The glycine cleavage system H protein poses a mixed chemical problem at the site examined here. An exposed phenylalanine and nearby valines lie among acidic side chains, so a binder has to cover a nonpolar patch while accommodating the negative charge around it.

The target sequence is: MASTLRIVSRALPRASGTLCRATSAAPVRVLGTPLSRRHLSGTAARFEIVKRYTEDHEWISYDTETGVGTIGITNYAQEKLGEVVFIELPEVDSTVEADDSIGAVESVKSASDIMSPVTGEVIEVNDALSEKPKLINEDPEGGDGWIVKINVAEEEVERLQEELMDEAAYERFTQE

The starting design is a 64-residue minibinder with two helices: DALEDLRERLMRRLGKHIEKFERRMARARSEEEMEKIIELFMKRMREYEKAFERLEEMIRRERQ

The two are predicted to dock like this:
Amino acid sequence: MASTLRIVSRALPRASGTLCRATSAAPVRVLGTPLSRRHLSGTAARFEIVKRYTEDHEWISYDTETGVGTIGITNYAQEKLGEVVFIELPEVDSTVEADDSIGAVESVKSASDIMSPVTGEVIEVNDALSEKPKLINEDPEGGDGWIVKINVAEEEVERLQEELMDEAAYERFTQE
Amino acid sequence: DALEDLRERLMRRLGKHIEKFERRMARARSEEEMEKIIELFMKRMREYEKAFERLEEMIRRERQ
């Protein structure tokens, strides 16, 4: 009996400007006036990715819009470790504190704990690493070798930006 | 030797995982909680199995 139901094609209204020109009823300053744009030396960094490094050779890529930090180990770290054979990932929905161990990497040459750069809640782990730990070696700082995503605690954001090393500082640190 | 050290580290880590599983099961309060604990344990056990397979392959290569 599906043949008894006919789909009636409905022409969508073409009324141009169906979006109301909200120049009248809206609060007088709300939509036509981007208040922050008039004098704005400080606005250039409003939506950015902030990448920082730790002395334990972790990186964090923090998205200021979403509050999410993506964490992995650096290319320097994976070179020092050699071929990764096993990685222990944290549990999703767990809470971690800065400098706590959130996981571990085992390689032929050594083992390394992964320390969290920040306090927050684990929202995602890279399950591909359970199947292919060598992604850590192949793409340590990219989209295939990331380890965990954390919803960064709001009070940690200033510390992340001010206390963790940027790329230049980290390069100097690894030269020592 | 490095592969022997790796085997020992993996075995130690596996032992700790088993102990953690036993503690969680002893403290579980519901069948739903127990099922979750078992599911996580079995996932990790499969990861260990794969790690030991990789290790055995590396040992075979070294003997050549």

All structures and binding outcomes described here are computational predictions, and none has been measured.

In the starting model, helix 1 of the binder places L3 and L6 against target V108 and L10 against target F86 and E106. Binder R9 and R13 form salt bridges with target E106, and R13 also pairs with target E88. From helix 2, Y48 and A51 rest on target F86, E47 hydrogen bonds to target S130, and K50 pairs with target E131. Each variant is made from the best design so far, called the reference, and is compared with it.

Should A51P be made, recognition of the target is predicted to deteriorate sharply. Proline touches target F86 as alanine does, but binder R13 leaves that ring, binder K43 loses its salt bridge to target D127, and binder E47 loses its hydrogen bond to target S130. New polar contacts with target E88 and D113 do not compensate. Proline lacks the amide hydrogen that a helix uses for backbone bonding, so distortion of helix 2 is a likely cause. A51 is retained.

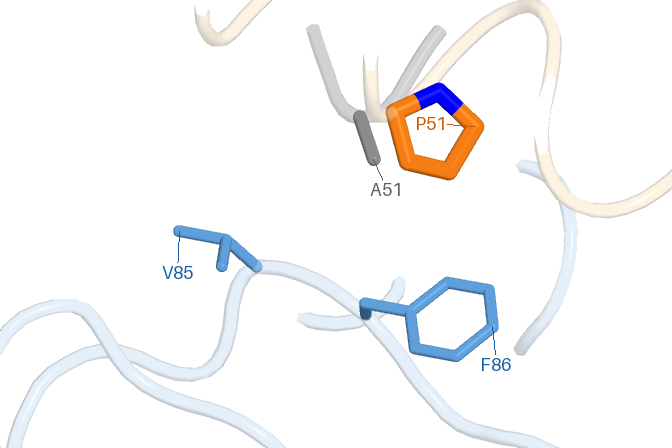
Binder mutation A51P beside target V85 and F86, with the old side chain in gray, the new one in orange and target residues in blue. The close-ups each come from a single predicted structure, whose polar contacts are dashed; the description keeps to bonds found in a majority of the models.

The E47G variant underperforms the reference in predicted binding. The glutamate in helix 2 lies against target S130 and hydrogen bonds to it, whereas glycine only grazes target S130 and F86. Loss of the side chain probably accounts for the decline, and the low helix propensity of glycine may add to it. The mutation is dropped.

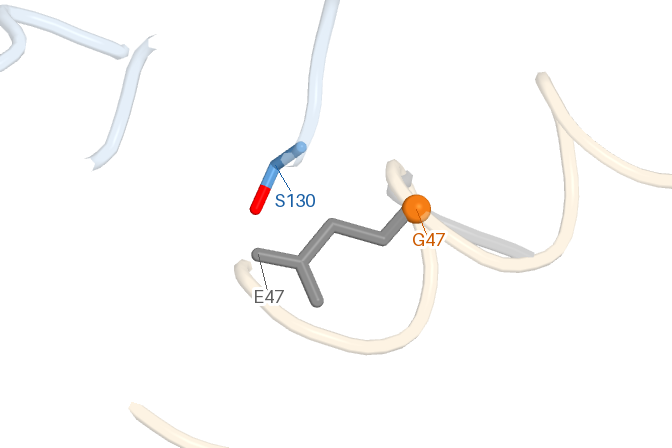
E47G near target S130, with the earlier binder superimposed on the new pose.

With E47Q in place, the binder appears to roughly match the reference in modelled affinity. Glutamine stays against target S130 and also reaches target F86, while its hydrogen bond goes to the backbone of target I87 instead of S130. Binder R44 gains contact with F86 as well. This suggests that the negative charge at position 47 is dispensable when a polar side chain of similar length remains. The reference keeps E47.

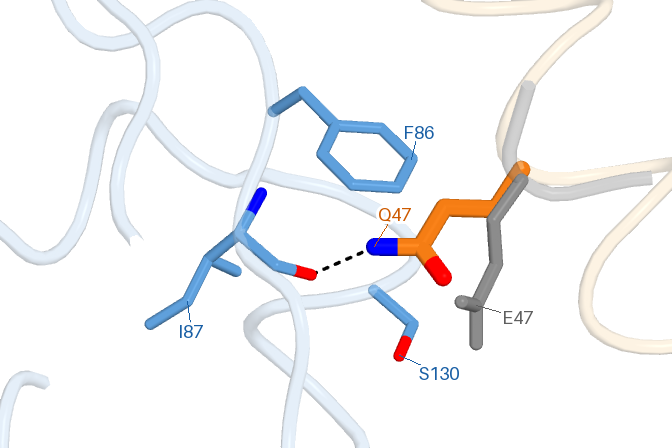
E47Q with target F86, I87 and S130.

Carrying Y48F, the binder is predicted to bind the target better. Both aromatic side chains pack from helix 2 onto target F86, and they differ only by a hydroxyl. Elsewhere, binder H17 gains a hydrogen bond to target E88, while binder R44 leaves E88 and binder R54 releases the backbone of target E131. A reasonable inference is that a wholly nonpolar ring suits the surroundings of F86, where a hydroxyl would be costly to remove from water. This variant becomes the reference.

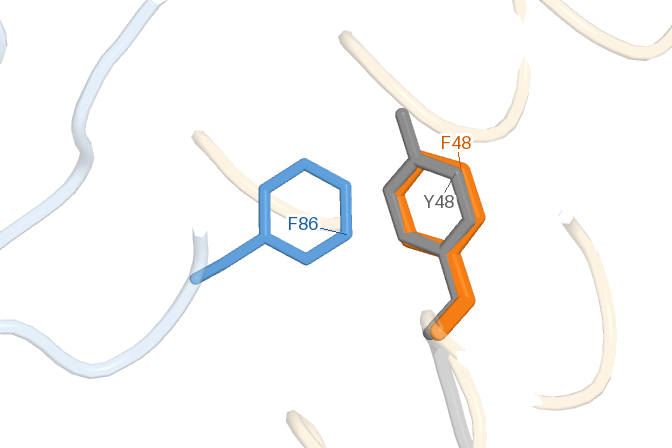
Y48F next to target F86.

If F48L is then made, recognition is expected to weaken. Leucine still contacts target F86, and binder R54 regains its hydrogen bond to the backbone of target E131, so the pattern of contacts alone does not explain the loss. Since both side chains are nonpolar, the larger, flat surface of phenylalanine probably fits the target ring better. F48 stays.

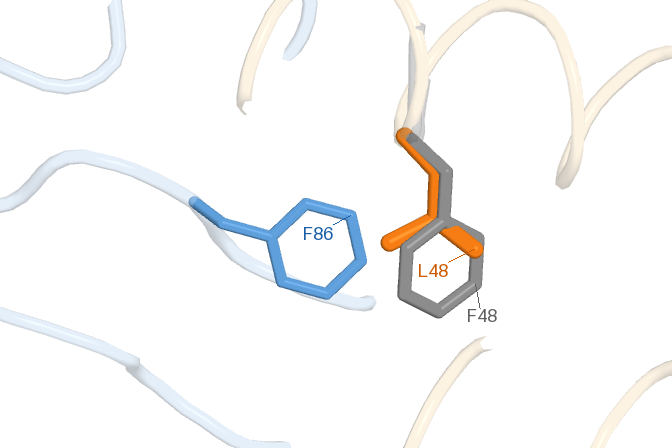
F48L next to target F86, with the earlier binder overlaid on the new pose.

The combination R9Q+R13K+A51R falls far below the reference in predicted binding, and the model cannot place it reliably on the target. In the reference, binder R9 pairs with target E106 and hydrogen bonds to the backbone of target S107 and S110, while binder R13 bridges target E88 and E106. Glutamine removes a charge, lysine offers fewer hydrogen bond donors than arginine, and A51R puts a long, charged side chain where a methyl group meets target F86. Any of these could be responsible, and none is carried forward.

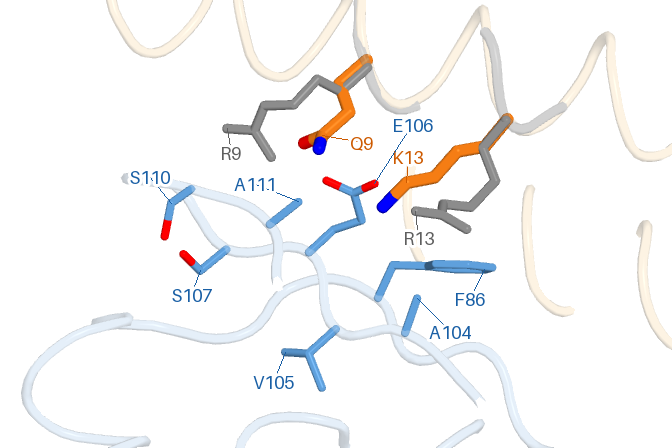
R13K and R9Q, with the variant superimposed on the earlier design's pose, near target residues including F86, E106, S107 and S110.

With L3W+L10W+F48Q in place, the binder appears in the model to underperform the reference by a wide margin. No dependable binding mode emerges, so only the original contacts can be interpreted: binder L3 lies on target V108, and binder L10 and F48 both lie on target F86. The tryptophans may crowd the face of helix 1, and glutamine replaces the ring at position 48 with a polar amide. These effects cannot be separated, and the reference is unchanged.

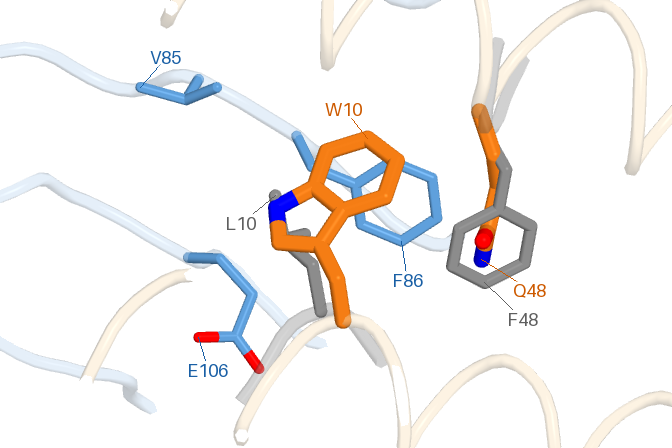
L10W and F48Q near target V85, F86 and E106, with the variant overlaid on the earlier design's pose.

A binder bearing L6V+L10F+R13N is predicted to bind much less well. Its position on the target is again uncertain. All three mutations lie in helix 1, where L6 normally fits against target V85, S107 and V108. Valine is shorter and less suited to a helix, phenylalanine adds bulk beside target F86, and asparagine cannot form the salt bridges of binder R13. Each is a possible contributor, and the set is discarded.

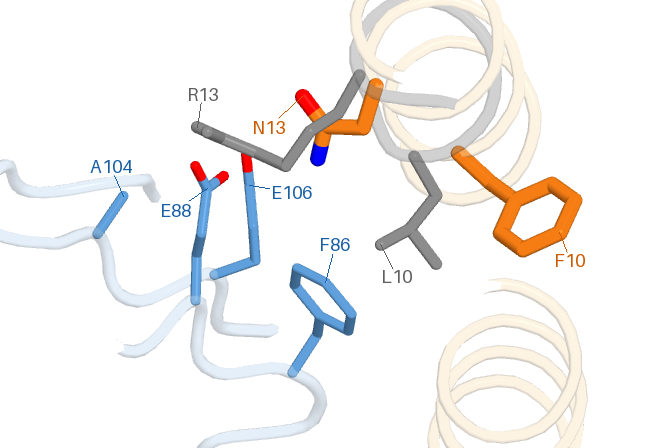
R13N and L10F near target F86, E88, A104 and E106, with the variant placed in the earlier design's pose.

Should R9H+E47D+A51T be introduced, computed recognition deteriorates severely. This variant also lacks a well-defined bound arrangement. Histidine is shorter than arginine and mostly neutral, making it a doubtful partner for target E106. Aspartate keeps the charge at binder position 47 but may fall short of target S130, and threonine adds a branched side chain next to target F86. Individual costs remain unknown, and the reference stands.

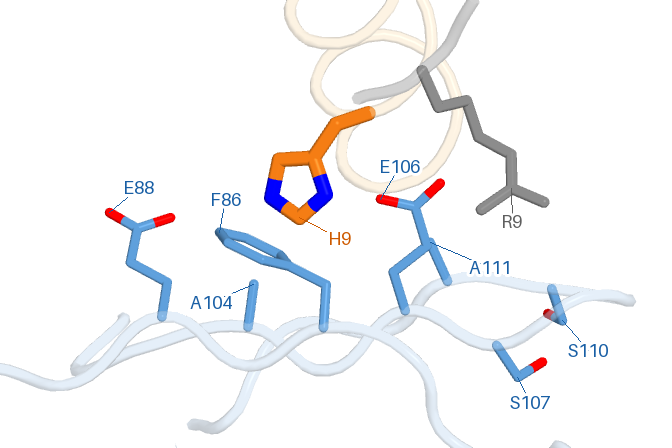
R9H among target residues including F86, E88, E106, S107 and S110.

The set A2E+R27G+K50V outperforms the reference in predicted binding. At the start of helix 1, glutamate packs against target V108, which alanine only brushes. Binder position 27 has no persistent target contact with either side chain. In helix 2, valine gives up the lysine's salt bridge to target E131 and lies lightly against target S130, E131 and P133. Binder H17 and E47 gain packing on target E88 and F86 respectively, while binder M58 leaves target V85. The K50 salt bridge thus seems dispensable, although no single mutation can be credited with the gain. All three enter the reference.

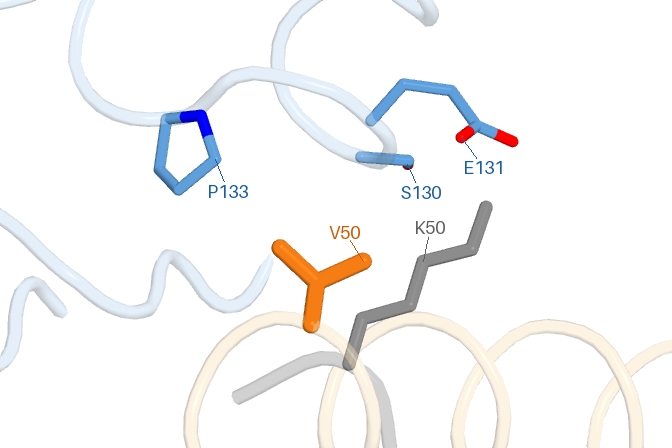
K50V with target S130, E131 and P133.

With F48Y restoring the original tyrosine, the binder appears far weaker than the new reference in modelled affinity. The ring still meets target F86, but binder H17 loses its hold on target E88, and binder R9 loses a hydrogen bond to the backbone of target V108. The preference for phenylalanine over tyrosine now holds in two sequence backgrounds, supporting the inference that the hydroxyl is poorly accommodated. F48 is kept.

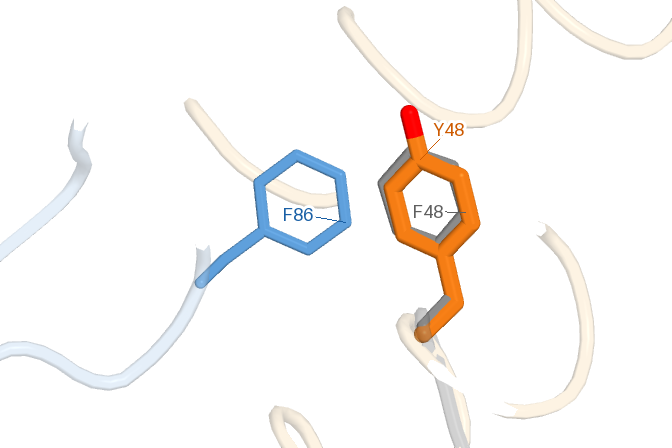
F48Y next to target F86.

Carrying L40Y, the binder is expected to bind the target better. Leucine and tyrosine at this helix 2 position both lie against target E91, a loop residue. Binder R44 gains a salt bridge to target D127, and binder R9 and R46 gain packing on target E106 and E131 respectively. Tyrosine may suit this polar part of the site by offering a broad surface with a hydroxyl, or it may act through the shifted arginines. The H17 and R9 contacts lost with F48Y are lost here too, so they are unlikely to explain that earlier decline by themselves. Y40 joins the reference.

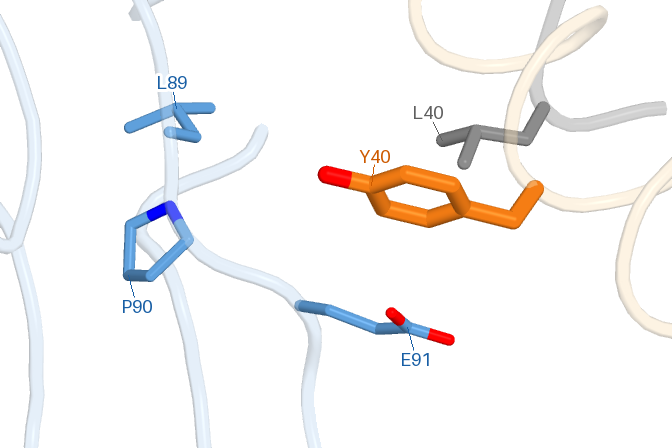
L40Y with target L89, P90 and E91.

If K36R is made, recognition is predicted to continue essentially unaltered. Neither side chain at this helix 2 position engages the target steadily, and the positive charge is conserved. A salt bridge appears between binder K20 and target E88 without evident benefit. The reference retains K36.

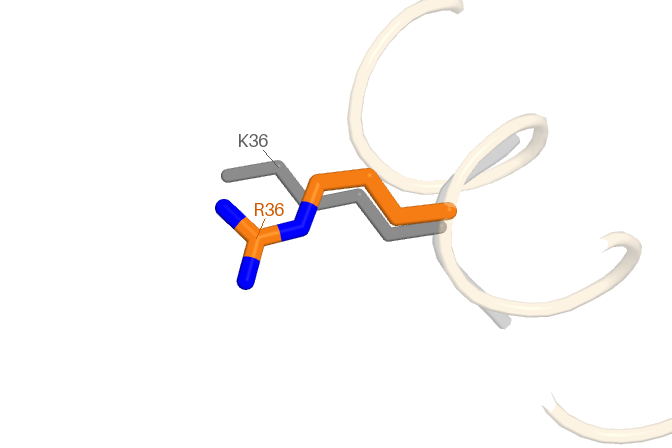
K36R, with no target residue near enough to be shown.

The S30G+M34R+K36R variant stands about level with the reference in computed binding. Binder position 30 is in the loop between the helices, and positions 34 and 36 are early in helix 2. None has a lasting target contact before or after mutation, which probably explains why even an added charge is tolerated. The mutations are not adopted.

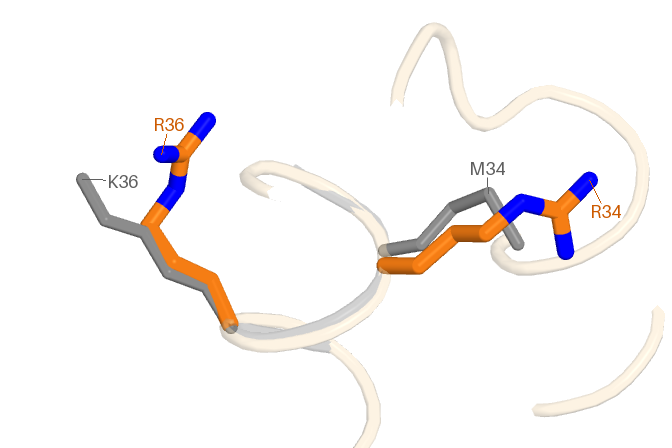
K36R and M34R, with the earlier binder superimposed on the new pose and no target residue close enough to draw.

With M58L in place, the binder appears to come out about even with the reference in predicted affinity. Methionine near the end of helix 2 rests on target V108, whereas leucine scarcely reaches it, and binder R13 gains a salt bridge to target D113. Either the packing at position 58 contributes little or the two changes offset each other. M58 remains.

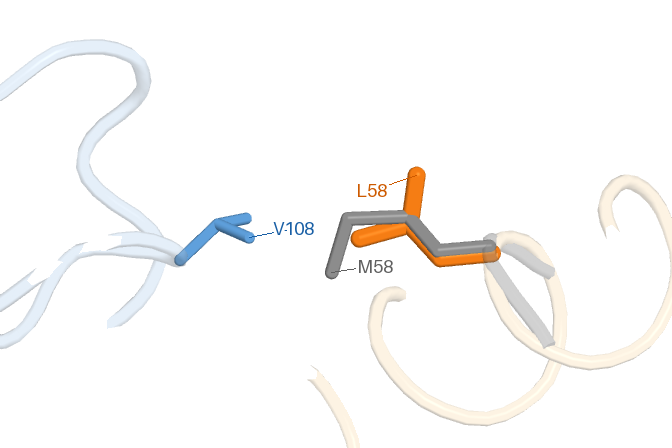
M58L beside target V108, with the earlier binder overlaid on the new pose.

A binder bearing E47A is predicted to bind far worse. Alanine keeps contact with target F86 but loses the packing and hydrogen bond to target S130, and the binder settles into a different pose. Glycine also fares worse here, while glutamine is tolerated, so a side chain long enough to lie against S130 probably helps to position helix 2. The glycine and alanine variants come from different references, which limits comparison of their losses. E47 is retained.

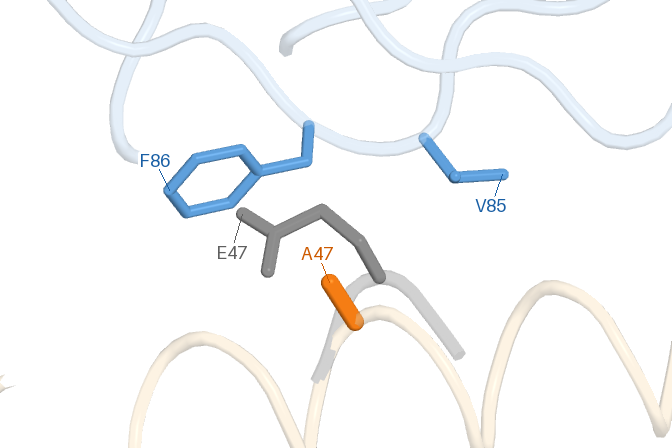
E47A near target V85 and F86, with the earlier binder superimposed on the new pose.

The best design overall carries A2E+R27G+L40Y+Y48F+K50V. It is predicted to bind far better than the starting design, and its interface is modelled with confidence.

Its sequence is: DELEDLRERLMRRLGKHIEKFERRMAGARSEEEMEKIIEYFMKRMREFEVAFERLEEMIRRERQ

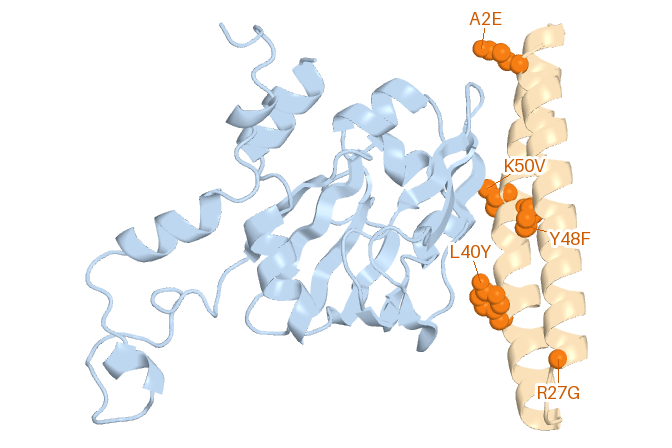
The final complex, with the target in pale blue, the binder in pale orange and the side chains that differ from the start as orange spheres.

The predictions favor a binder that surrounds target F86 with closely fitted nonpolar side chains, here L10, F48 and A51. The clearest preferences are for phenylalanine over tyrosine or leucine at binder position 48, and for a long polar residue, glutamate or glutamine, reaching target S130 from position 47. Tyrosine is preferred to leucine at position 40, against target E91. Binder E2, L3, L6 and M58 cover target V108, and binder V50 lies against target E131 and P133.

Basic side chains meet the surrounding acids in the favored model: binder R9 and R13 pair with target E106, R13 with E88, R24 with E91, K43 and R44 with D127, R46 with E131, and R54 with E83. Keeping R9, R13 and the helix 1 interface leucines is prudent, although the evidence for them comes only from combined mutations. The predictions disfavor proline at binder position 51 and truncation of position 47 to glycine or alanine, while the substitutions tried at positions 30, 34, 36 and 58 make little difference.